# Nanobody replacements at a surface of catechol 2,3-dioxygenase

Target, catechol 2,3-dioxygenase from Pseudonocardiaceae: MAQAPLLDGIHHLKLPVTDIQRSLAWYESRLGYATMTEFVEDGVLMGIAMGHPNGGPGMAIRLDPARAAAAAGFDYFAIGVPGKDAIDALADHLTSMGETHDGVHRTPVGWVLLGAHDPDGHEIRFYTVPLELPNGA

Starting nanobody (VHH): QVQLVESGGALVQPGGSLRLSCAASGFTFRIYSMRWYRQAPGKEREWVAGMLSTSGLTSYEDSVKGRFTISRDDARNTVYLQMNSLKPEDTAVYYCNVFAEKQYWGQGTQVTVSS

Modelled complex:
């Protein structure tokens, strides 16, 4: 029997940004990312790959102002959050940092945090996942 | 094994200055970005400043910009936090951090800003 190709989740997400320093500070302070790899081209820092210590997907940012402007405002992806206590804590953290968002909302399949944007206007949504998922990551 | 040891915490008056140090061992220090966090009583640990290894880019939490400076000495495997114009709200345990295959923390050093 033919089977679908083997895949293994999302390796990383990548976002174009207008200012590497500003975006790095945002992802570190707001979401807890930490730099793993720097991409320096002709003496200029052009990109950063980041890891997350507590289950977030790999994230990369790339200096590309034109694509950052073109991509702003769309929620290309969502990040899983392990349960209601965690998503409430995330919402509180973002508020304490001065970020606007539309808060945590009930959905048919859990809870969602809406309206959080990075410094270039990329909306990042967060959805709760069951803590007891049968095929955890 | 990775070890991070912070030092330099003290009691200081508002407006004072303090330099924290973090001695690192057990990993190739020069290729990893380093960070400072702090935790006030009853609060969550919060990111304060970071410094990338290759580019040397520094970044700061908004409330400390212009007052705190992160630096590193690769020859001594040490990261520093120079804290100037200290305020009572800077009172916290300060932690050095590296993320390699996982997140590593030091034991912390207490900074208290009080008259």
């Amino acid at each position: 029997m033919a089977q679908a190709p083997l895949l293994d989740g999302i390796h990383h997400l990548k976002l174009p940004v207008t200012d590497i320093q500003r975006s790095l500070a945002w992802y570190e302070s707001r979401l807890g990312y930490a730099t793993m790899t720097e991409f320096v081209e002709d003496g200029v820092l052009m990109g950063i790959a980041m890891g997350h210590p507590n289950g977030g997907p790999g994230m990369a940012i790339r200096l590309d102002p034109a694509r950052a402007a073109a991509a702003a405002g769309f929620d290309y992806f969502a990040i899983g959050v392990p349960g209601k206590d965690a998503i409430d804590a995330l919402a509180d953290h973002l508020t304490s940092m001065g970020e606007t968002h539309d808060g945590v909302h009930r959905t048919p399949v859990g809870w969602v945090l809406l309206g959080a944007h990075d410094p270039d206007g990329h909306e990042i949504r967060f959805y709760t996942v069951p803590l007891e998922l049968p095929n955890g990551a | 094994q990775v070890q991070l040891v912070e030092s330099g915490g003290a009691l200081v008056q508002p407006g004072g200055s303090l330099r924290l140090s973090c001695a690192a061992s057990g990993f190739t220090f020069r290729i990893y970005s380093m960070r400072w966090y702090r935790q006030a009583p009853g609060k969550e640990r919060e990111w304060v400043a970071g410094m990338l290894s290759t580019s040397g880019l520094t970044s700061y939490e908004d409330s400390v910009k212009g007052r705190f400076t992160i630096s590193r000495d690769d020859a001594r495997n040490t990261v520093y936090l120079q804290m100037n114009s200290l305020k009572p709200e800077d009172t916290a345990v300060y932690y050095c951090n590296v993320f390699a295959e996982k997140q590593y923390w030091g034991q912390g050093t207490q900074v208290t800003v009080s008259s």

Numbering is sequential along each chain and follows no antibody scheme. The target site includes a helix bearing Gln21 and Glu28, strand residues such as Thr35, Glu38 and Leu45, and a loop at His52 and Pro53. The binder's CDR2 gathers around Glu38, its framework Trp47 lies against the helix, and its CDR3 reaches the loop.

All structures and binding effects here, however plausible, are computed rather than measured. Each round modifies the parent, meaning the best design so far, and every replacement is in the binder.

## Round 1: Ser55Phe and Thr58Leu

With Ser55Phe and Thr58Leu, the binder is predicted to bind far less avidly, so neither is kept. In CDR2, Ser55 hydrogen-bonds to target Glu38 through backbone and side chain and touches Leu45, while the Thr58 backbone bonds to target Gln21. The variant has no reliable placement. A phenyl ring may crowd the serine's niche, but the two replacements cannot be separated.

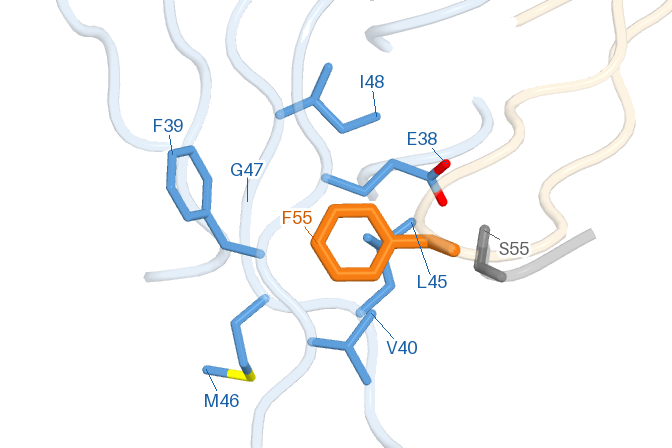
Ser55Phe overlaid on the parent's pose, with the old side chain gray, the new one orange, and target residues including Glu38, Val40 and Leu45 blue. Only one of the repeated predictions is pictured each time, with dashes for its possible hydrogen bonds; the text goes by what most predictions agree on, which may be fewer bonds.

## Round 2: Thr54Ile

The Thr54Ile variant's predicted affinity rises above the parent's, and it becomes the new parent. This CDR2 position gives up a side-chain hydrogen bond to target Glu38 but keeps its backbone bond and packing there. Isoleucine retains threonine's branched shape and may sit better against the glutamate's nonpolar stem.

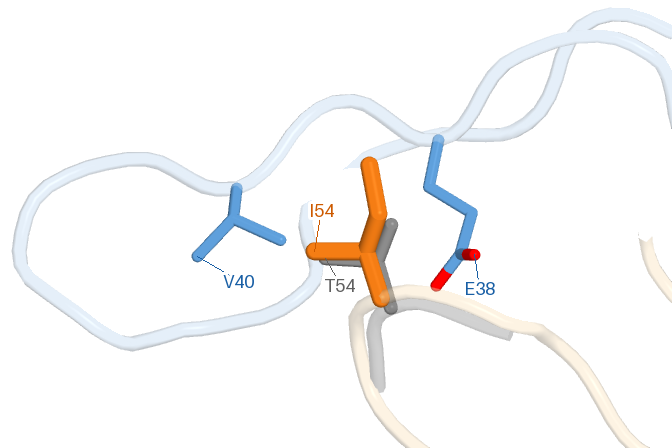
Thr54Ile beside target Glu38 and Val40.

## Round 3: Leu57Ile

Against the target, the Leu57Ile variant is predicted to perform far worse than the parent. Both side chains at this CDR2 position rest on target Gln21 and Leu45, so the contacts do not explain the drop. Leu57 stays.

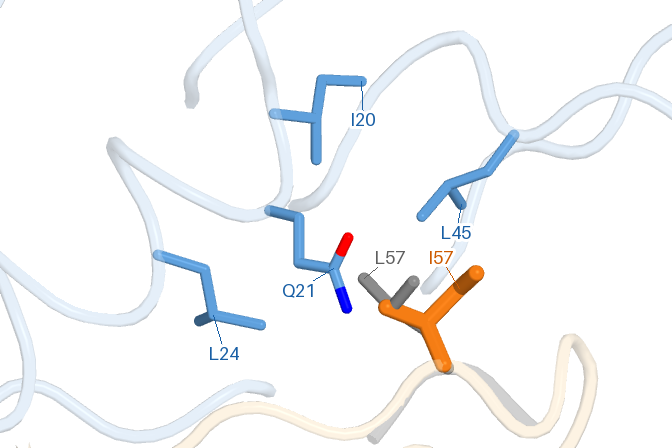
Leu57Ile with target Ile20, Gln21, Leu24 and Leu45.

## Round 4: Phe99Ser

With Phe99Ser, the binder is expected to bind less avidly. The CDR3 ring covers target Ala34, Met36, Gly51, His52 and Pro53, whereas serine only grazes the first two. Binder Arg35 gains packing against target Ala34, apparently too little to offset the lost nonpolar surface. Phe99 stays.

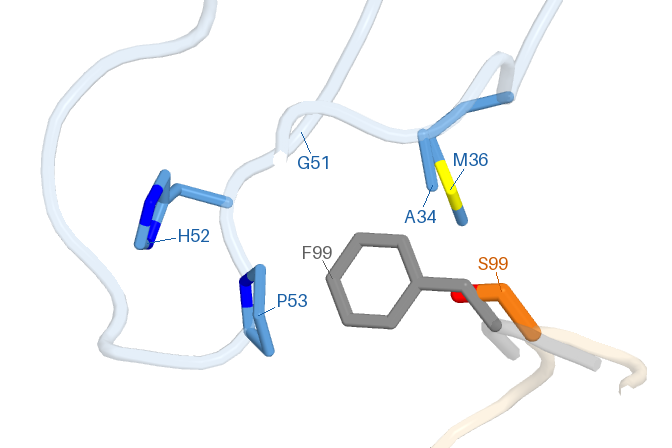
Phe99Ser with target Ala34, Met36, Gly51, His52 and Pro53.

## Round 5: Ile54Met

The Ile54Met variant's computed affinity sinks below the parent's. Methionine keeps the backbone bond and packing with target Glu38 and also reaches Val40. The added contact brings no net benefit, perhaps because a flexible chain costs more to immobilize than a compact, branched one. Ile54 stays.

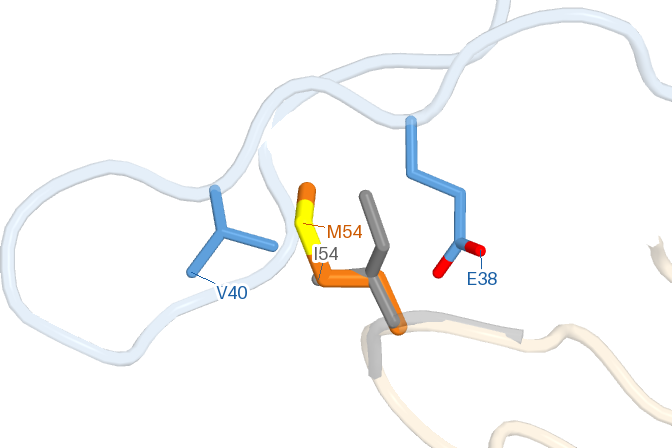
Ile54Met near target Glu38 and Val40.

## Round 6: Ser33Leu and Ser53Lys

The variant with Ser33Leu and Ser53Lys is predicted to perform far worse than the parent and is dropped. Ser33 in CDR1 hydrogen-bonds to the backbone of target Thr35, and Ser53 in CDR2 bonds to target Glu38 through backbone and side chain. No convincing complex forms after the change. Lysine could in principle pair with glutamate, but either larger residue may lack room.

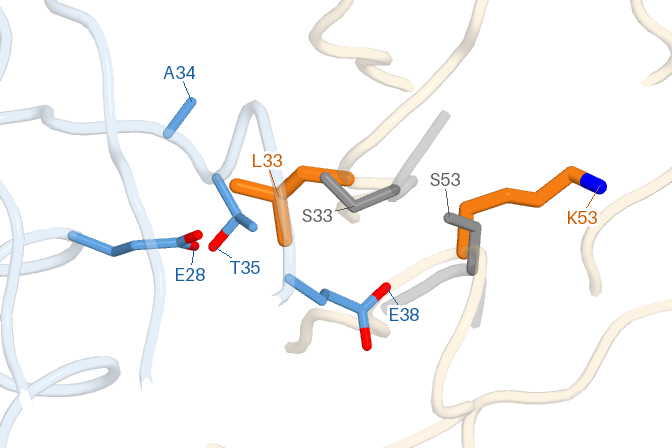
Ser33Leu and Ser53Lys overlaid on the parent's pose, with target Glu28, Ala34, Thr35 and Glu38.

## Round 7: Ser53Ala and Gly56Asp

With Ser53Ala and Gly56Asp, the binder is predicted to bind more avidly, and both join Ile54 in the parent. Ala53 loses the hydroxyl bond to target Glu38 but keeps the backbone bond. Also in CDR2, Gly56 only brushes Glu38, and Asp56 makes no lasting target contact. These contacts neither explain the gain nor show which replacement supplies it.

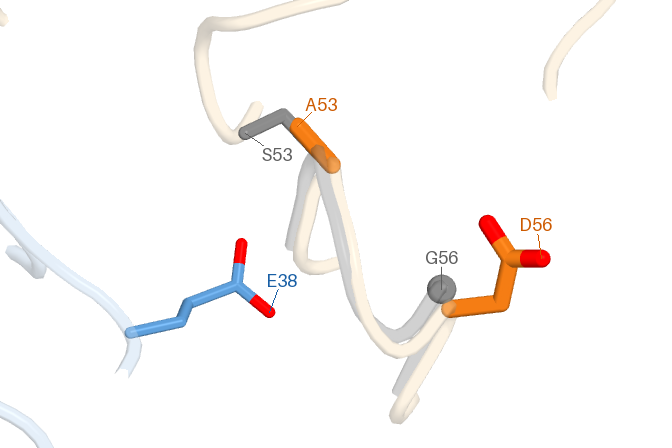
Ser53Ala and Gly56Asp with target Glu38.

## Round 8: Ile54Tyr and Ala100Leu

Modelled affinity with Ile54Tyr and Ala100Leu falls far below the parent's, and neither is kept. In the parent, Ile54 lies against target Glu38 and bonds to it through the backbone, while Ala100 in CDR3 skims target Met36. The variant cannot be placed with confidence. Added bulk at either position could be responsible.

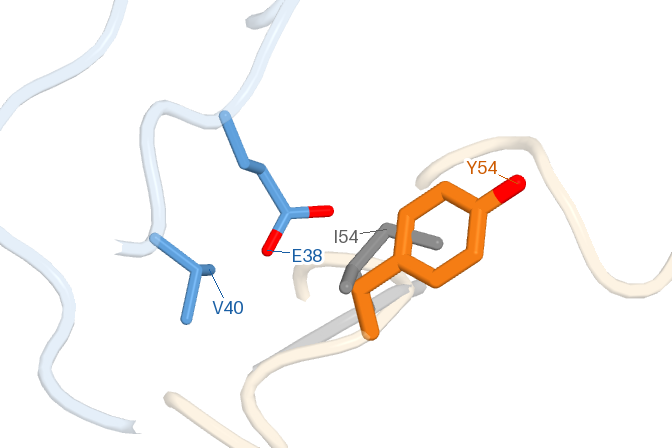
Ile54Tyr overlaid on the parent's pose, with target Glu38 and Val40.

## Round 9: Ile54Thr and Ala100Ser

Against the target, the variant with Ile54Thr and Ala100Ser is expected to perform far worse, so the parent stands. Thr54 keeps the backbone bond to target Glu38 but loses isoleucine's packing. Ser100, like alanine, scarcely meets target Met36. The result agrees with the preference for isoleucine in round 2, although Ser100 may contribute to the loss.

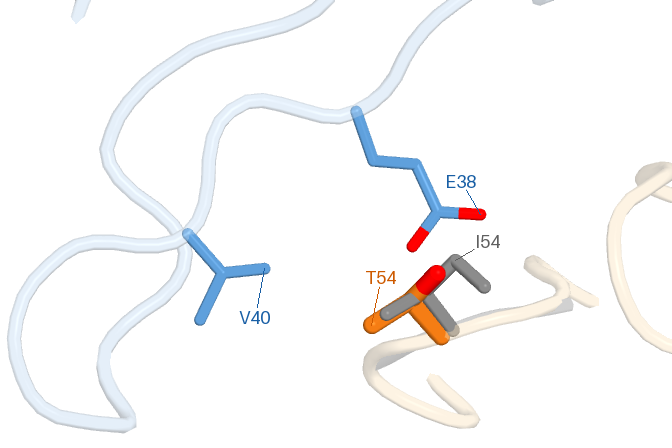
Ile54Thr beside target Glu38 and Val40.

## Round 10: Ile54Asn

With Ile54Asn, the binder is predicted to bind far less avidly. Where isoleucine offers target Glu38 packing and a backbone bond, asparagine yields no dependable pose. The two are similar in size, which suggests that nonpolar character and shape matter here. Ile54 stays.

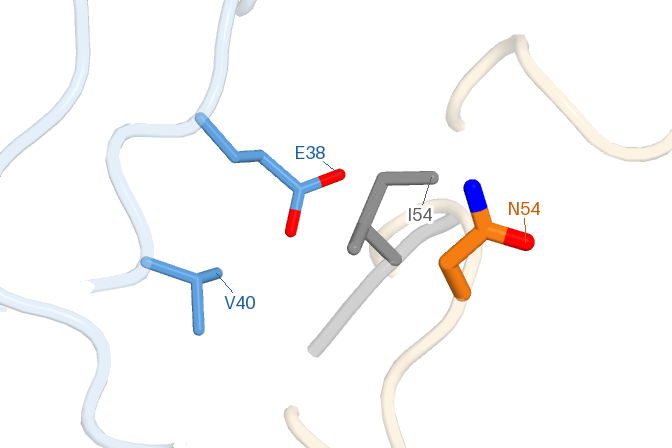
Ile54Asn overlaid on the parent's pose, with target Glu38 and Val40.

## Round 11: Asp56Gly and Lys102Arg

Predicted affinity with Asp56Gly and Lys102Arg stays about level, and the parent is retained. Restored Gly56 brushes target Glu38 again, and neither lysine nor arginine at CDR3 position 102 steadily contacts the target. Binder Phe99 loses its packing against target His52. The tie hints that Asp56 is dispensable and Ala53 matters more in round 7, though Arg102 could mask a loss.

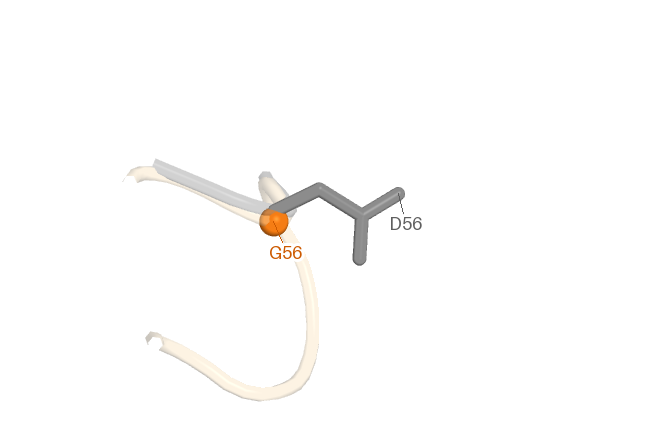
Asp56Gly, with no target residue close enough to be drawn.

## Round 12: Ser55Asn

The Ser55Asn variant is predicted to perform far worse than the parent. Serine's bonds to target Glu38 and contact with Leu45 give way to a complex that cannot be reliably modelled. Asparagine can also hydrogen-bond, so the position probably needs serine's small size and hydroxyl geometry, which fits round 1. Ser55 stays.

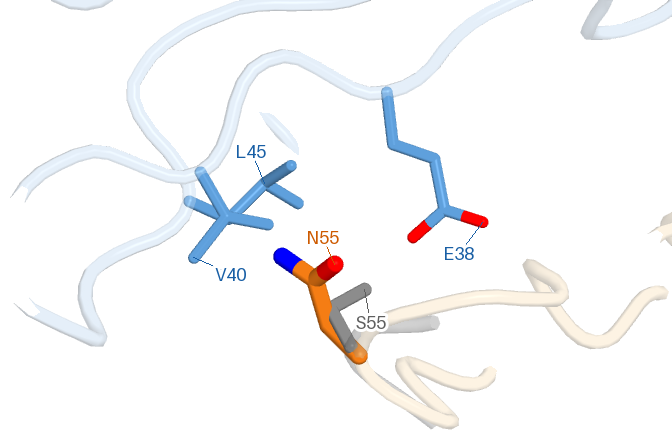
Ser55Asn overlaid on the parent's pose, with target Glu38, Val40 and Leu45.

## Round 13: Ala53Arg

With Ala53Arg, the binder is expected to bind far less avidly. Alanine's backbone bonds to target Glu38, but the arginine variant finds no credible arrangement. As may be true of lysine in round 6, the cost of fitting a long side chain seems to outweigh any charge attraction. Ala53 stays.

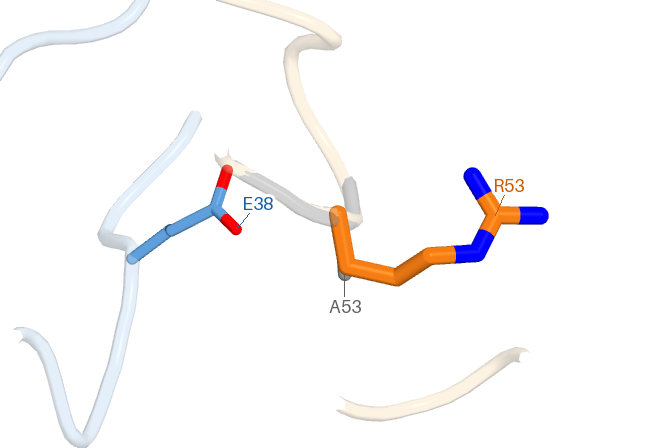
Ala53Arg with target Glu38.

## Round 14: Ser33Asn

The Ser33Asn variant's computed affinity sinks far below the parent's. Serine bonds to the backbone of target Thr35, whereas asparagine leaves the binder without a trustworthy placement. Space beside the strand is probably tight, consistent with the leucine variant in round 6. Ser33 stays.

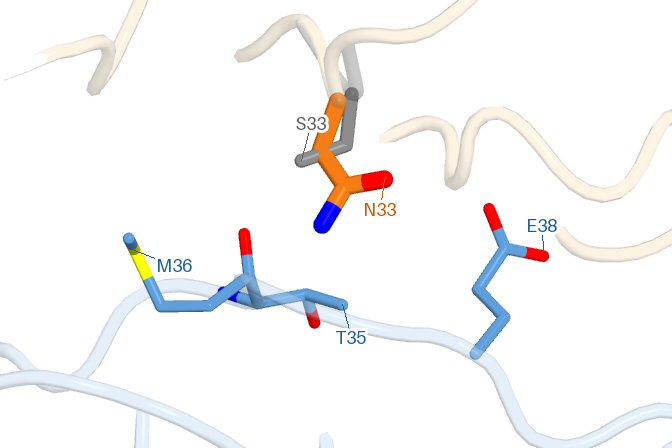
Ser33Asn overlaid on the parent's pose, with target Thr35, Met36 and Glu38.

## Round 15: Ser33Pro and Thr58Val

Against the target, the variant with Ser33Pro and Thr58Val is predicted to perform on par with the parent, which is retained. Pro33 trades the hydrogen bond to target Thr35 for packing against it, and Val58 preserves the backbone bond to target Gln21. Unless opposing effects cancel, compact residues can apparently serve at both positions without a hydroxyl.

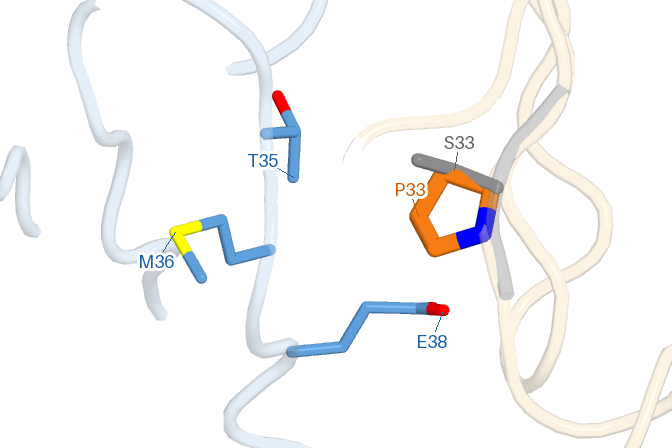
Ser33Pro with target Thr35, Met36 and Glu38.

## The design with Ser53Ala, Thr54Ile and Gly56Asp

The best design overall comes from round 7: QVQLVESGGALVQPGGSLRLSCAASGFTFRIYSMRWYRQAPGKEREWVAGMLAISDLTSYEDSVKGRFTISRDDARNTVYLQMNSLKPEDTAVYYCNVFAEKQYWGQGTQVTVSS

It is predicted to bind far better than the starting nanobody, with moderate confidence in the modelled interface.

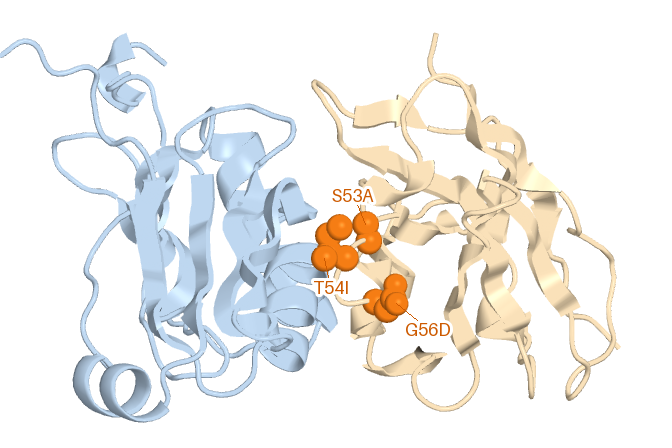
The final complex, with the target pale blue, the binder pale orange, and the side chains from Ser53Ala, Thr54Ile and Gly56Asp as orange spheres.

## What this target wants from a binder

The predictions favor a CDR2 that holds target Glu38 through the backbone of binder positions 53 to 55. The preferred side chains are a small one at 53, branched and nonpolar isoleucine at 54, and serine at 55. They also favor binder Leu57 against target Gln21 and Leu45, a compact residue at 33 beside target Thr35, and the broad Phe99 ring over the patch around target Met36.

Binder Trp47 and Leu52 add packing, binder Arg35 forms a salt bridge with target Glu28, and binder Gln103 meets target Pro53, though none of these is tested by replacement. Binder positions 56, 58 and 102 appear to tolerate some change, judging only from paired replacements.

The predictions disfavor long, positively charged residues at 53 despite the nearby glutamate, larger side chains at 55, and asparagine or possibly leucine at 33. They also count against polar or flexible residues at 54, isoleucine at 57, and shrinking Phe99 to serine.